Researcher: The target is heat shock protein Hsp15 from Paracoccus: MSETAETLRLDKWLFFARFFKSRGVAAERIERGGIRLNGQPCRKPGRAIRPGDLIVISAFGHLRCIRVTALPERRGPASEARESYEILDDGAAQKSG

The starting antibody Fv, numbered sequentially along its heavy (H:) and light (L:) chains, is: VH: DVQLQESGPSLVKPSQTLSLTCSVTGDSISSKRWSWIRKFPGNRLEYMGYVLSETSTSYNPSLKSRISITRDTSKNQYYLDLNSVTTEDTATYYCANLKQGYWGQGTLVTVSA VL: DIVLTQSPATLSVTPGNSVSLSCRASQSIYKVLHWYQQKSHESPRLLIKYASESISGIPSRFSGSGSGTDFTLSINSVETEDFGMYFCQQTSSLPYTFGGGTKLEIK

In silico complex, binder last:
Amino acid sequence: MSETAETLRLDKWLFFARFFKSRGVAAERIERGGIRLNGQPCRKPGRAIRPGDLIVISAFGHLRCIRVTALPERRGPASEARESYEILDDGAAQKSG
Amino acid sequence: DVQLQESGPSLVKPSQTLSLTCSVTGDSISSKRWSWIRKFPGNRLEYMGYVLSETSTSYNPSLKSRISITRDTSKNQYYLDLNSVTTEDTATYYCANLKQGYWGQGTLVTVSA
Amino acid sequence: DIVLTQSPATLSVTPGNSVSLSCRASQSIYKVLHWYQQKSHESPRLLIKYASESISGIPSRFSGSGSGTDFTLSINSVETEDFGMYFCQQTSSLPYTFGGGTKLEIK
Repeated sequence: MSETAETLRLDKWLFFARFFKSRGVAAERIERGGIRLNGQPCRKPGRAIRPGDLIVISAFGHLRCIRVTALPERRGPASEARESYEILDDGAAQKSG
Repeated sequence: DVQLQESGPSLVKPSQTLSLTCSVTGDSISSKRWSWIRKFPGNRLEYMGYVLSETSTSYNPSLKSRISITRDTSKNQYYLDLNSVTTEDTATYYCANLKQGYWGQGTLVTVSA
Repeated sequence: DIVLTQSPATLSVTPGNSVSLSCRASQSIYKVLHWYQQKSHESPRLLIKYASESISGIPSRFSGSGSGTDFTLSINSVETEDFGMYFCQQTSSLPYTFGGGTKLEIK
């Protein structure tokens, strides 16, 4: 058994967390650029991510800096998806309570 | 603001089911992960599991066949059922939302003949 | 399961002095480690998340450092209210696990 922490592919995670409508759209968006992982550009949809990773993504006309807090096993309802991450303040986004 | 409160019996006999309720006020339980954690005599903490929804739960493998965590959103409560208890299940039980850092005050459950 | 080993088990300190508490993980958990304080008859209180990130309402004398397998909670100028139990917790991998704790007591 592996002793390393559990991981999930970036494209799967973005789809499960409801940032994109399908895994394919997520993969295409990653490959075309505009996503940063832990401060670095990432164009690999299969990049392994884990809890604690920071993702910067351009969505809804704004940059969003998010922390992965969980790796869901499936794409669930929006309320469940939001439990997989934490939105960090970036100064331009409306604060969510 | 947000408060969690454990309730249930303080004494359970071996082989019975330990059943606890966590009542949550100040926030809705329907959109968040709600956990059970226990502290044994000697201060060892054990994460027991969480419920997120009726189809999304996670349980510590050490408890997997004995544990069930469920919720009732209309009462804003979630529950722990631990089957077939032994004296080794004597502990203080906490309900918690770990992401936000909210914990109940804990309830001591003693398993004794 | 990821084992978190805390040391020392007990740490005696005179108020005003500074201390460091250690937590070691059995495998890399990157920075996904959190520190809690638990005083007698109270619930655990989150002090530090993700190894080093501060929590609103926690005195600045509490700070954390480390990554990978070795982590430290530092308390600068310990106050009498700080005595109690301290636990580390990892949420990198299920099941989540806690360290065995360090008791901070007055010397």

Modeller: All structures and binding effects here are computed, and none of these binders has been made or measured.

Researcher: The first variant combines H:S31F, H:K99A and L:E53Y. On the target, H:Ser31 rests against Ser79, H:Lys99 hydrogen-bonds to the Arg82 and Tyr85 backbones, and L:Glu53 forms a salt bridge with Arg67. What happens?

Modeller: It is predicted to bind far worse, with no reliable placement on the target. Alanine cannot supply lysine's hydrogen bonds and tyrosine lacks glutamate's charge, so either loss could contribute.

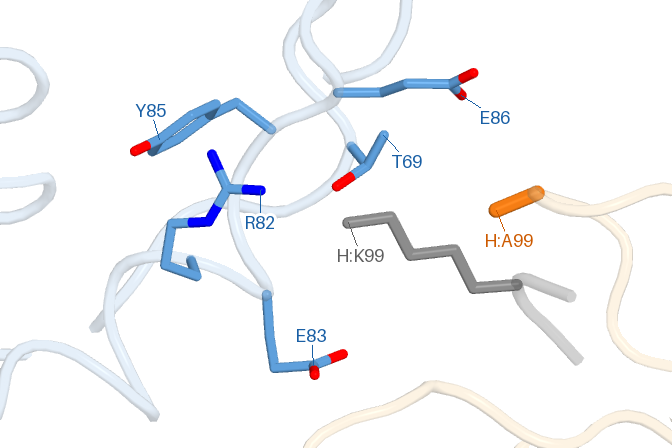
H:K99A is shown near target Arg82 and Tyr85, with the old side chain gray, the new one orange and target residues blue. Throughout, dashed lines are the polar contacts of just the one model drawn; a bond that most other predictions lack is treated as absent in the text.

Researcher: What about H:T55D, L:Y30R and L:S92E? H:Thr55 hydrogen-bonds to target Arg74, L:Tyr30 stacks against and hydrogen-bonds to Arg50, and L:Ser92 grazes Pro51.

Modeller: Binding is predicted to be worse than at the start. L:Arg30 reaches target Asp53 and the Pro51 backbone, though beside the like-charged Arg50, which L:Glu92 pairs with. But the binder shifts, H:Asp55 finds no lasting partner, and H:Arg33 loses its backbone hydrogen bond to Glu83. Those losses may outweigh the new salt bridges.

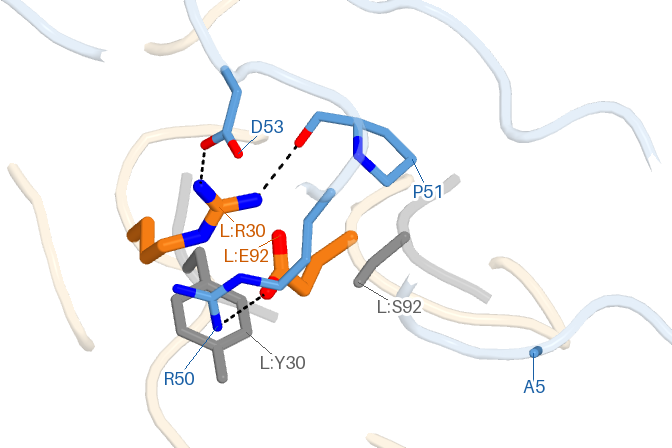
L:Y30R and L:S92E appear with target Arg50, Pro51 and Asp53.

Researcher: Next come H:L52K and L:Y30E. The leucine lies against target Glu80 and Glu83, and the tyrosine against Arg50.

Modeller: This pair is predicted to bind far worse, and its placement is uncertain. The new charges look complementary, but perhaps cannot replace the close fit of the leucine and the aromatic ring.

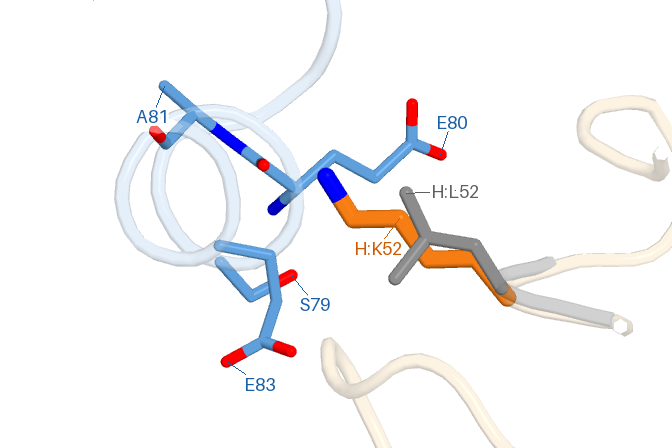
H:L52K is overlaid on the earlier pose beside target Glu80 and Glu83.

Researcher: How do L:Y50T, L:E53K and L:S92F fare? L:Tyr50 covers target Gly52 and Arg67, L:Glu53 pairs with that arginine, and L:Ser92 skims Pro51.

Modeller: Far worse binding is predicted, with no dependable pose. Arg67 would lose an aromatic neighbour and face a positive charge instead of a negative one, a plausible cause.

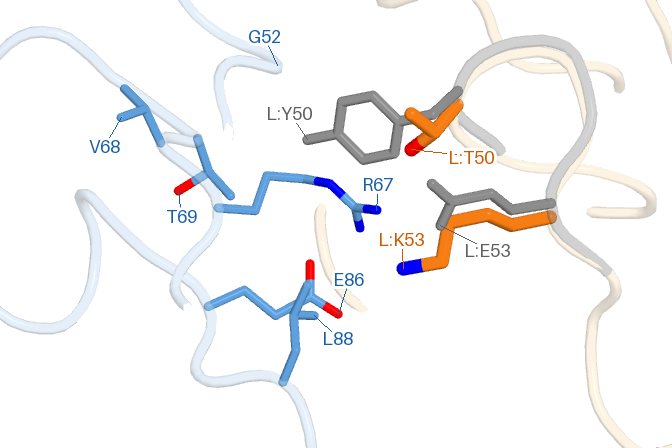
L:Y50T and L:E53K are overlaid on the earlier pose near target Gly52 and Arg67.

Researcher: Suppose the starting design takes H:S31Y and L:Y30F, where the serine touches target Ser79 and the tyrosine hydrogen-bonds to Arg50?

Modeller: That is predicted to bind worse. H:Tyr31 spreads across target Pro77, Ser79 and Glu80, while L:Phe30 still leans on Arg50 but cannot hydrogen-bond. The missing hydroxyl may matter, or the bulk at H:31.

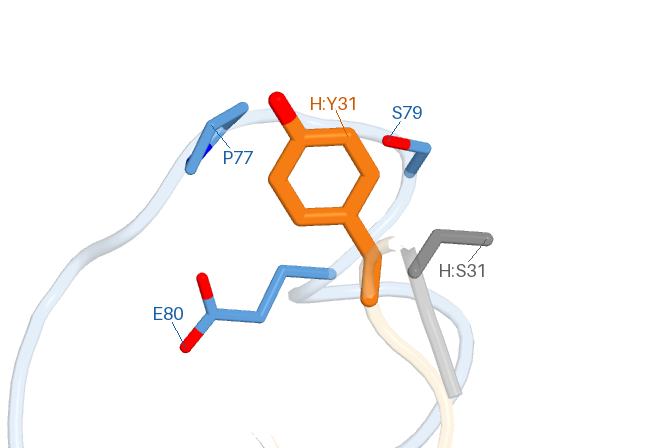
H:S31Y is shown by target Pro77, Ser79 and Glu80, with the old binder overlaid on the new pose.

Researcher: And H:L52Q, H:S56D and L:S92V? H:Leu52 sits against target Glu80 and Glu83, while the serines just brush Glu80 and Pro51, respectively.

Modeller: The variant is predicted to bind far worse and has no convincing pose. Aspartate would bring negative charge close to Glu80, and glutamine may fit less well than leucine.

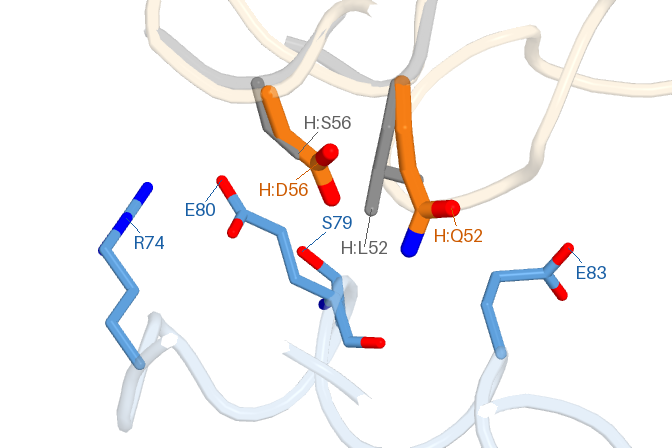
H:L52Q and H:S56D are overlaid on the earlier pose near target Glu80 and Glu83.

Researcher: Consider H:S56R, H:T57Y and H:S58N in CDR-H2. H:Ser56 hardly reaches target Glu80, and the other two have no regular contact.

Modeller: These are predicted to bind better, and the variant becomes the running best. H:Arg56 forms a salt bridge with Glu80, despite nearby Arg74. H:Tyr57 and H:Asn58 lie against target Met1 and hydrogen-bond to Ser2, the tyrosine through its backbone. The binder shifts, so H:Arg33 trades Glu83 for Glu3, H:Tyr50 also bonds to Glu3, and H:Tyr59 meets Met1. Engaging the target's N-terminus probably helps, though no substitution can be credited alone.

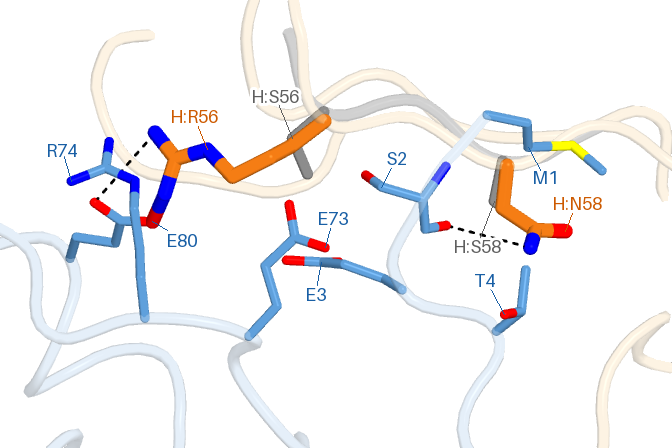
H:S56R and H:S58N are shown with target Met1, Ser2 and Glu80, the old binder overlaid on the new pose.

Researcher: On that background, what do L:Y30R and L:K31Y do? L:Tyr30 rests on target Arg50, and L:Lys31 has no steady partner.

Modeller: Again the variant is predicted to bind better, so both carry forward. L:Arg30 stays against Arg50 despite their like charges, hydrogen-bonds to the Pro51 backbone and pairs with Asp53. L:Tyr31 bonds to the Gly52 backbone and lies against Arg67. The earlier setback with L:Y30R therefore probably reflected its companions or background.

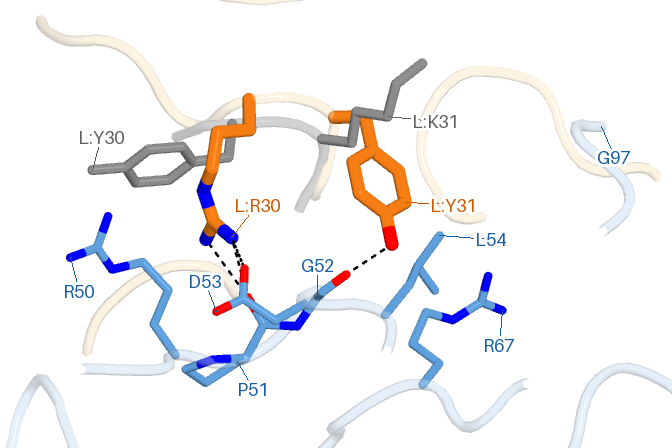
L:Y30R and L:K31Y appear with target Arg50, Pro51, Gly52, Asp53 and Arg67.

Researcher: Now take H:S31G and H:N58R. Here the serine hydrogen-bonds to target Ser79 and touches Glu80, and the asparagine bonds to the Glu3 backbone.

Modeller: Compared with the running best, it is predicted to bind worse. H:Arg58 gains salt bridges to target Glu6 and Glu73, but H:Arg33 and H:Tyr50 let go of Glu3, and glycine barely meets Ser79. The new charge pairs seem not to repay those losses.

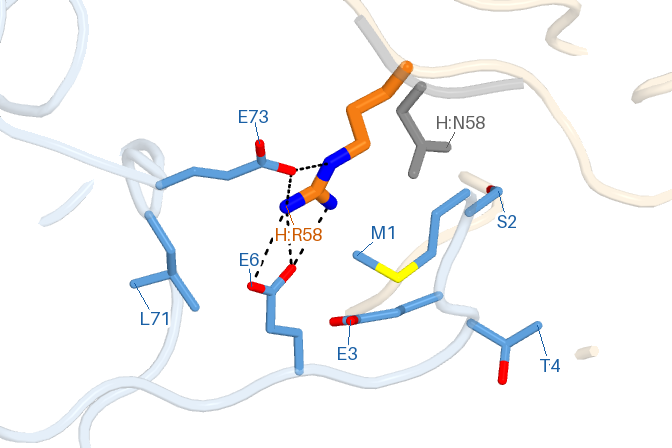
H:N58R is shown among target Glu3, Glu6 and Glu73.

Researcher: What of H:S31Q, H:N58F and L:Y50L? The original residues contact target Ser79 and Glu80, the Glu3 backbone, and Arg67, respectively.

Modeller: They are predicted to bind far worse, without a trustworthy pose. Phenylalanine cannot make asparagine's side-chain hydrogen bonds, and leucine offers Arg67 no ring, but the cause remains unresolved.

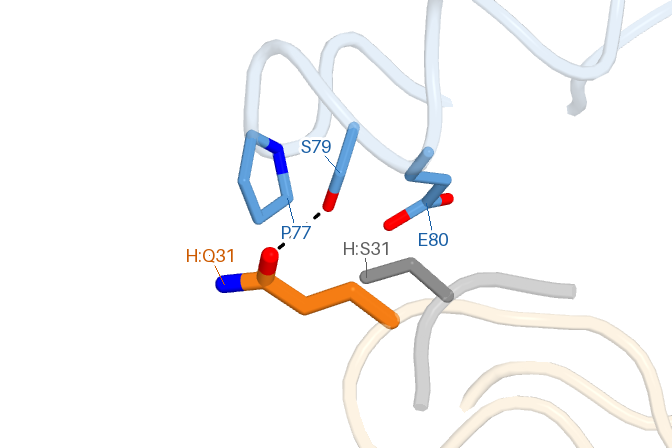
H:S31Q appears beside target Pro77, Ser79 and Glu80.

Researcher: Another variant has H:K32R, H:Y57M and L:E53Q. H:Lys32 lies against target Glu83, H:Tyr57 holds Met1 and Ser2, and L:Glu53 pairs with Arg67.

Modeller: The prediction is far worse binding. The binder moves, taking H:Arg32 to target Glu73 and Arg74, and L:Gln53 to Glu83. H:Met57 has no stable contact, and the links to Ser79 and Glu3 break. Weakening both the N-terminal and Arg67 anchors may let the binder slide.

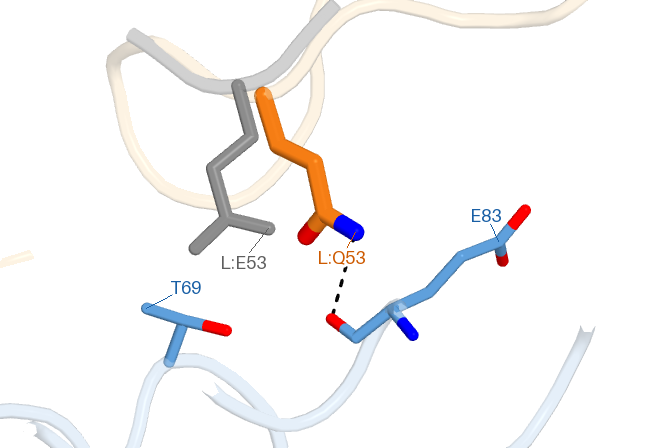
L:E53Q is shown with target Thr69 and Glu83, the old binder overlaid on the new pose.

Researcher: What about H:W34N, H:Q100R and L:S93K, at positions with no consistent target contact?

Modeller: This combination is predicted to bind better and takes over as the running best. H:Arg100 forms a salt bridge with target Glu83, and L:Lys93 with Glu6. Placing positive charges beside these glutamates is the likely benefit. H:Asn34 still makes no steady contact, so its role is unexplained.

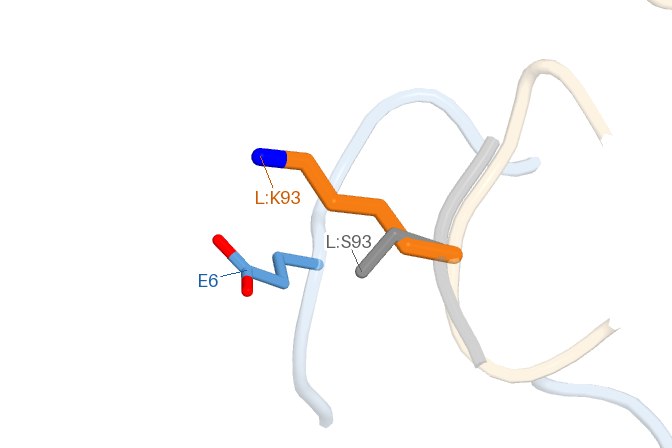
L:S93K appears beside target Glu6.

Researcher: Then there are H:N58K, H:R100K and L:Y31K. H:Asn58 now bonds to the target's Ser2 backbone, H:Arg100 pairs with Glu83, and L:Tyr31 contacts Gly52 and Arg67.

Modeller: With these, it is predicted to bind far worse. None of the lysines holds a partner, the pose changes, and H:Arg33 and H:Tyr50 lose Glu3. Positive charge alone seems insufficient, since lysine at H:100 does not keep arginine's salt bridge here.

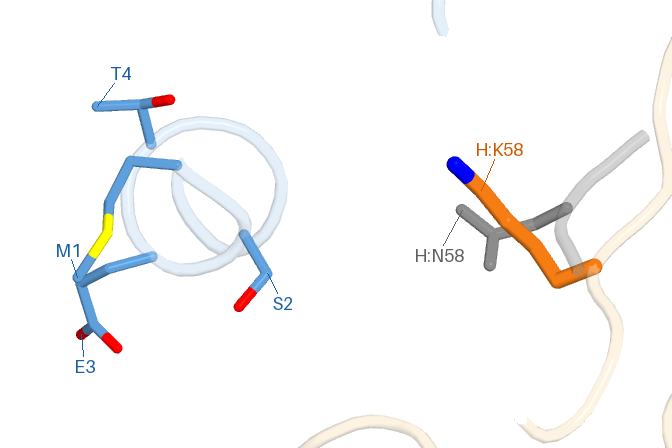
H:N58K is shown near target Met1, Ser2 and Glu3.

Researcher: What if L:Y31K comes with L:S92A and L:K93R? The tyrosine contacts target Gly52 and Arg67, the serine grazes Pro51, and the lysine pairs with Glu6.

Modeller: It is predicted to bind about the same, leaving the running best unchanged. L:Arg93 keeps the Glu6 salt bridge, L:Ala92 still grazes Pro51, and L:Lys31 loses the tyrosine's contacts. L:Tyr31 thus looks dispensable here, which suggests the heavy-chain substitutions drove the previous variant's decline.

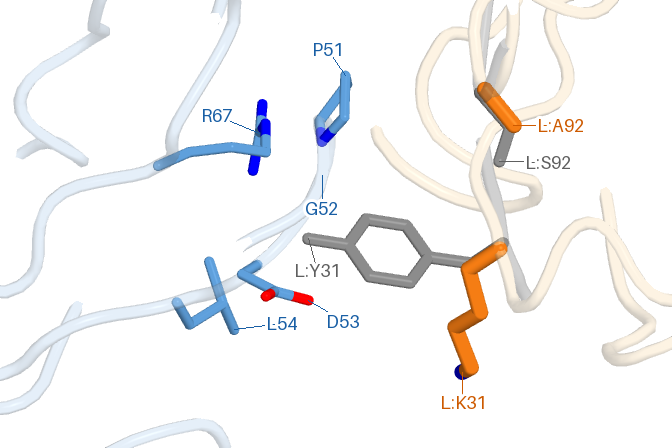
L:Y31K and L:S92A appear with target Pro51, Gly52 and Arg67.

Researcher: How about H:L52I and L:Y50S, whose original side chains lie against target Glu80 and Arg67, respectively?

Modeller: Predicted binding is far worse, with no well-defined placement. Serine would leave Arg67 less covered, and isoleucine's branching near the backbone may alter the fit. Their effects cannot be separated.

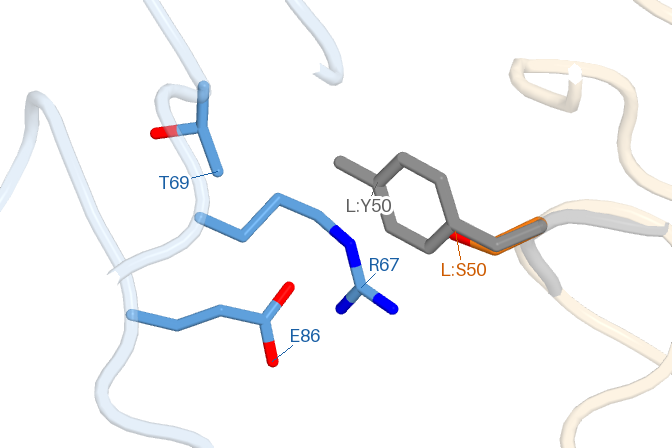
L:Y50S is overlaid on the earlier pose near target Arg67, Thr69 and Glu86.

Researcher: And H:L52S with L:V32F? The leucine contacts target Glu80, and the valine lightly touches Pro51 and Gly52.

Modeller: This too is predicted to bind far worse, and no credible pose emerges. Serine may leave a gap by Glu80, while phenylalanine could crowd the Pro51 loop.

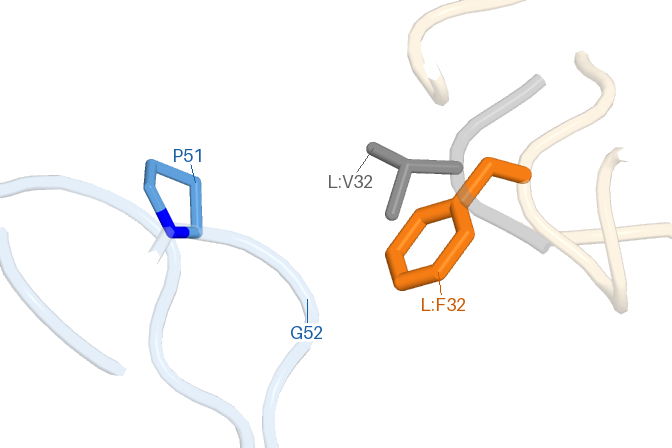
L:V32F is shown beside target Pro51 and Gly52.

Researcher: What happens with H:K32R, H:R33H and H:K99S? H:Lys32 touches target Glu83 and H:Arg33 pairs with Glu3. H:Lys99 lies along Thr69 and Glu83, bonding to the Arg82 and Tyr85 backbones.

Modeller: The variant is predicted to bind far worse. The binder shifts and H:Arg32 gains a salt bridge to Glu83, but H:His33 only brushes Ala70 and H:Ser99 scarcely reaches Glu83. The shorter side chains probably cannot span the distances that arginine and lysine did.

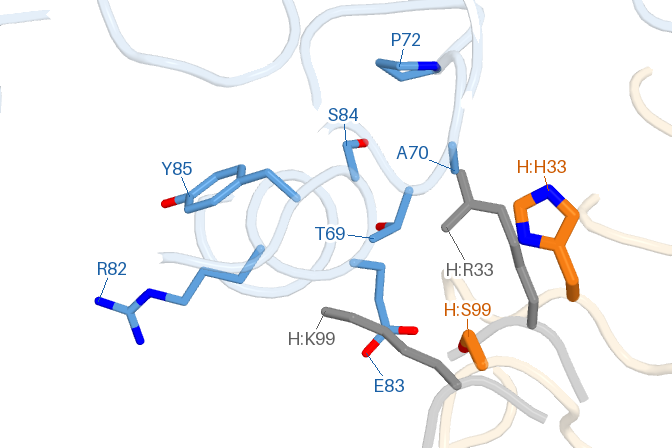
H:K99S and H:R33H appear with target Ala70, Arg82, Glu83 and Tyr85.

Researcher: Which design is best overall, then?

Modeller: It is the one carrying H:W34N, H:S56R, H:T57Y, H:S58N, H:Q100R, L:Y30R, L:K31Y and L:S93K. It is predicted to bind far better than the start, with a confidently modelled interface.

Its sequence is: VH: DVQLQESGPSLVKPSQTLSLTCSVTGDSISSKRNSWIRKFPGNRLEYMGYVLSETRYNYNPSLKSRISITRDTSKNQYYLDLNSVTTEDTATYYCANLKRGYWGQGTLVTVSA VL: DIVLTQSPATLSVTPGNSVSLSCRASQSIRYVLHWYQQKSHESPRLLIKYASESISGIPSRFSGSGSGTDFTLSINSVETEDFGMYFCQQTSKLPYTFGGGTKLEIK

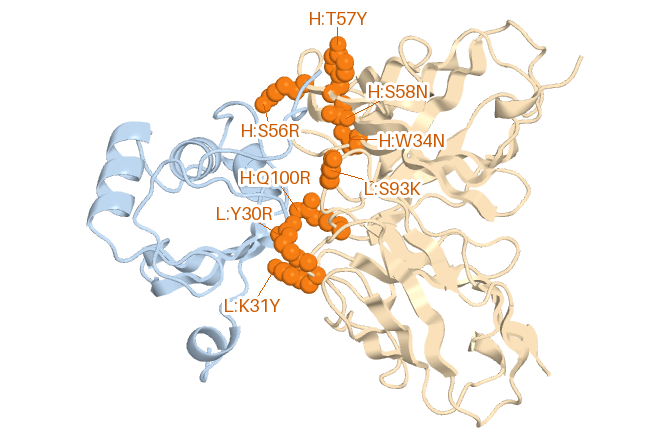
The final complex shows the target in pale blue, the binder in pale orange and side chains that differ from the start as orange spheres.

Researcher: What does this target want from a binder?

Modeller: The predictions favor long, positive side chains reaching its acidic residues: H:Arg33 to Glu3, H:Arg56 to Glu80, H:Arg100 to Glu83, L:Arg30 to Asp53, and lysine or arginine at L:93 to Glu6. H:Lys99 serves the Arg82 and Tyr85 backbones. Target Arg67 suits the ring of L:Tyr50 and the negative charge of L:Glu53, while the N-terminus suits the packing and hydrogen bonds of H:Tyr57 and H:Asn58. Small polar H:Ser31 and H:Thr55 meet Ser79 and Arg74, and H:Leu52 fits against Glu80.

The predictions argue against replacing H:Leu52, L:Tyr50 or L:Glu53, shortening H:Lys99, or adding charges that cost existing contacts. Because substitutions always came in groups, these preferences are inferences about each position.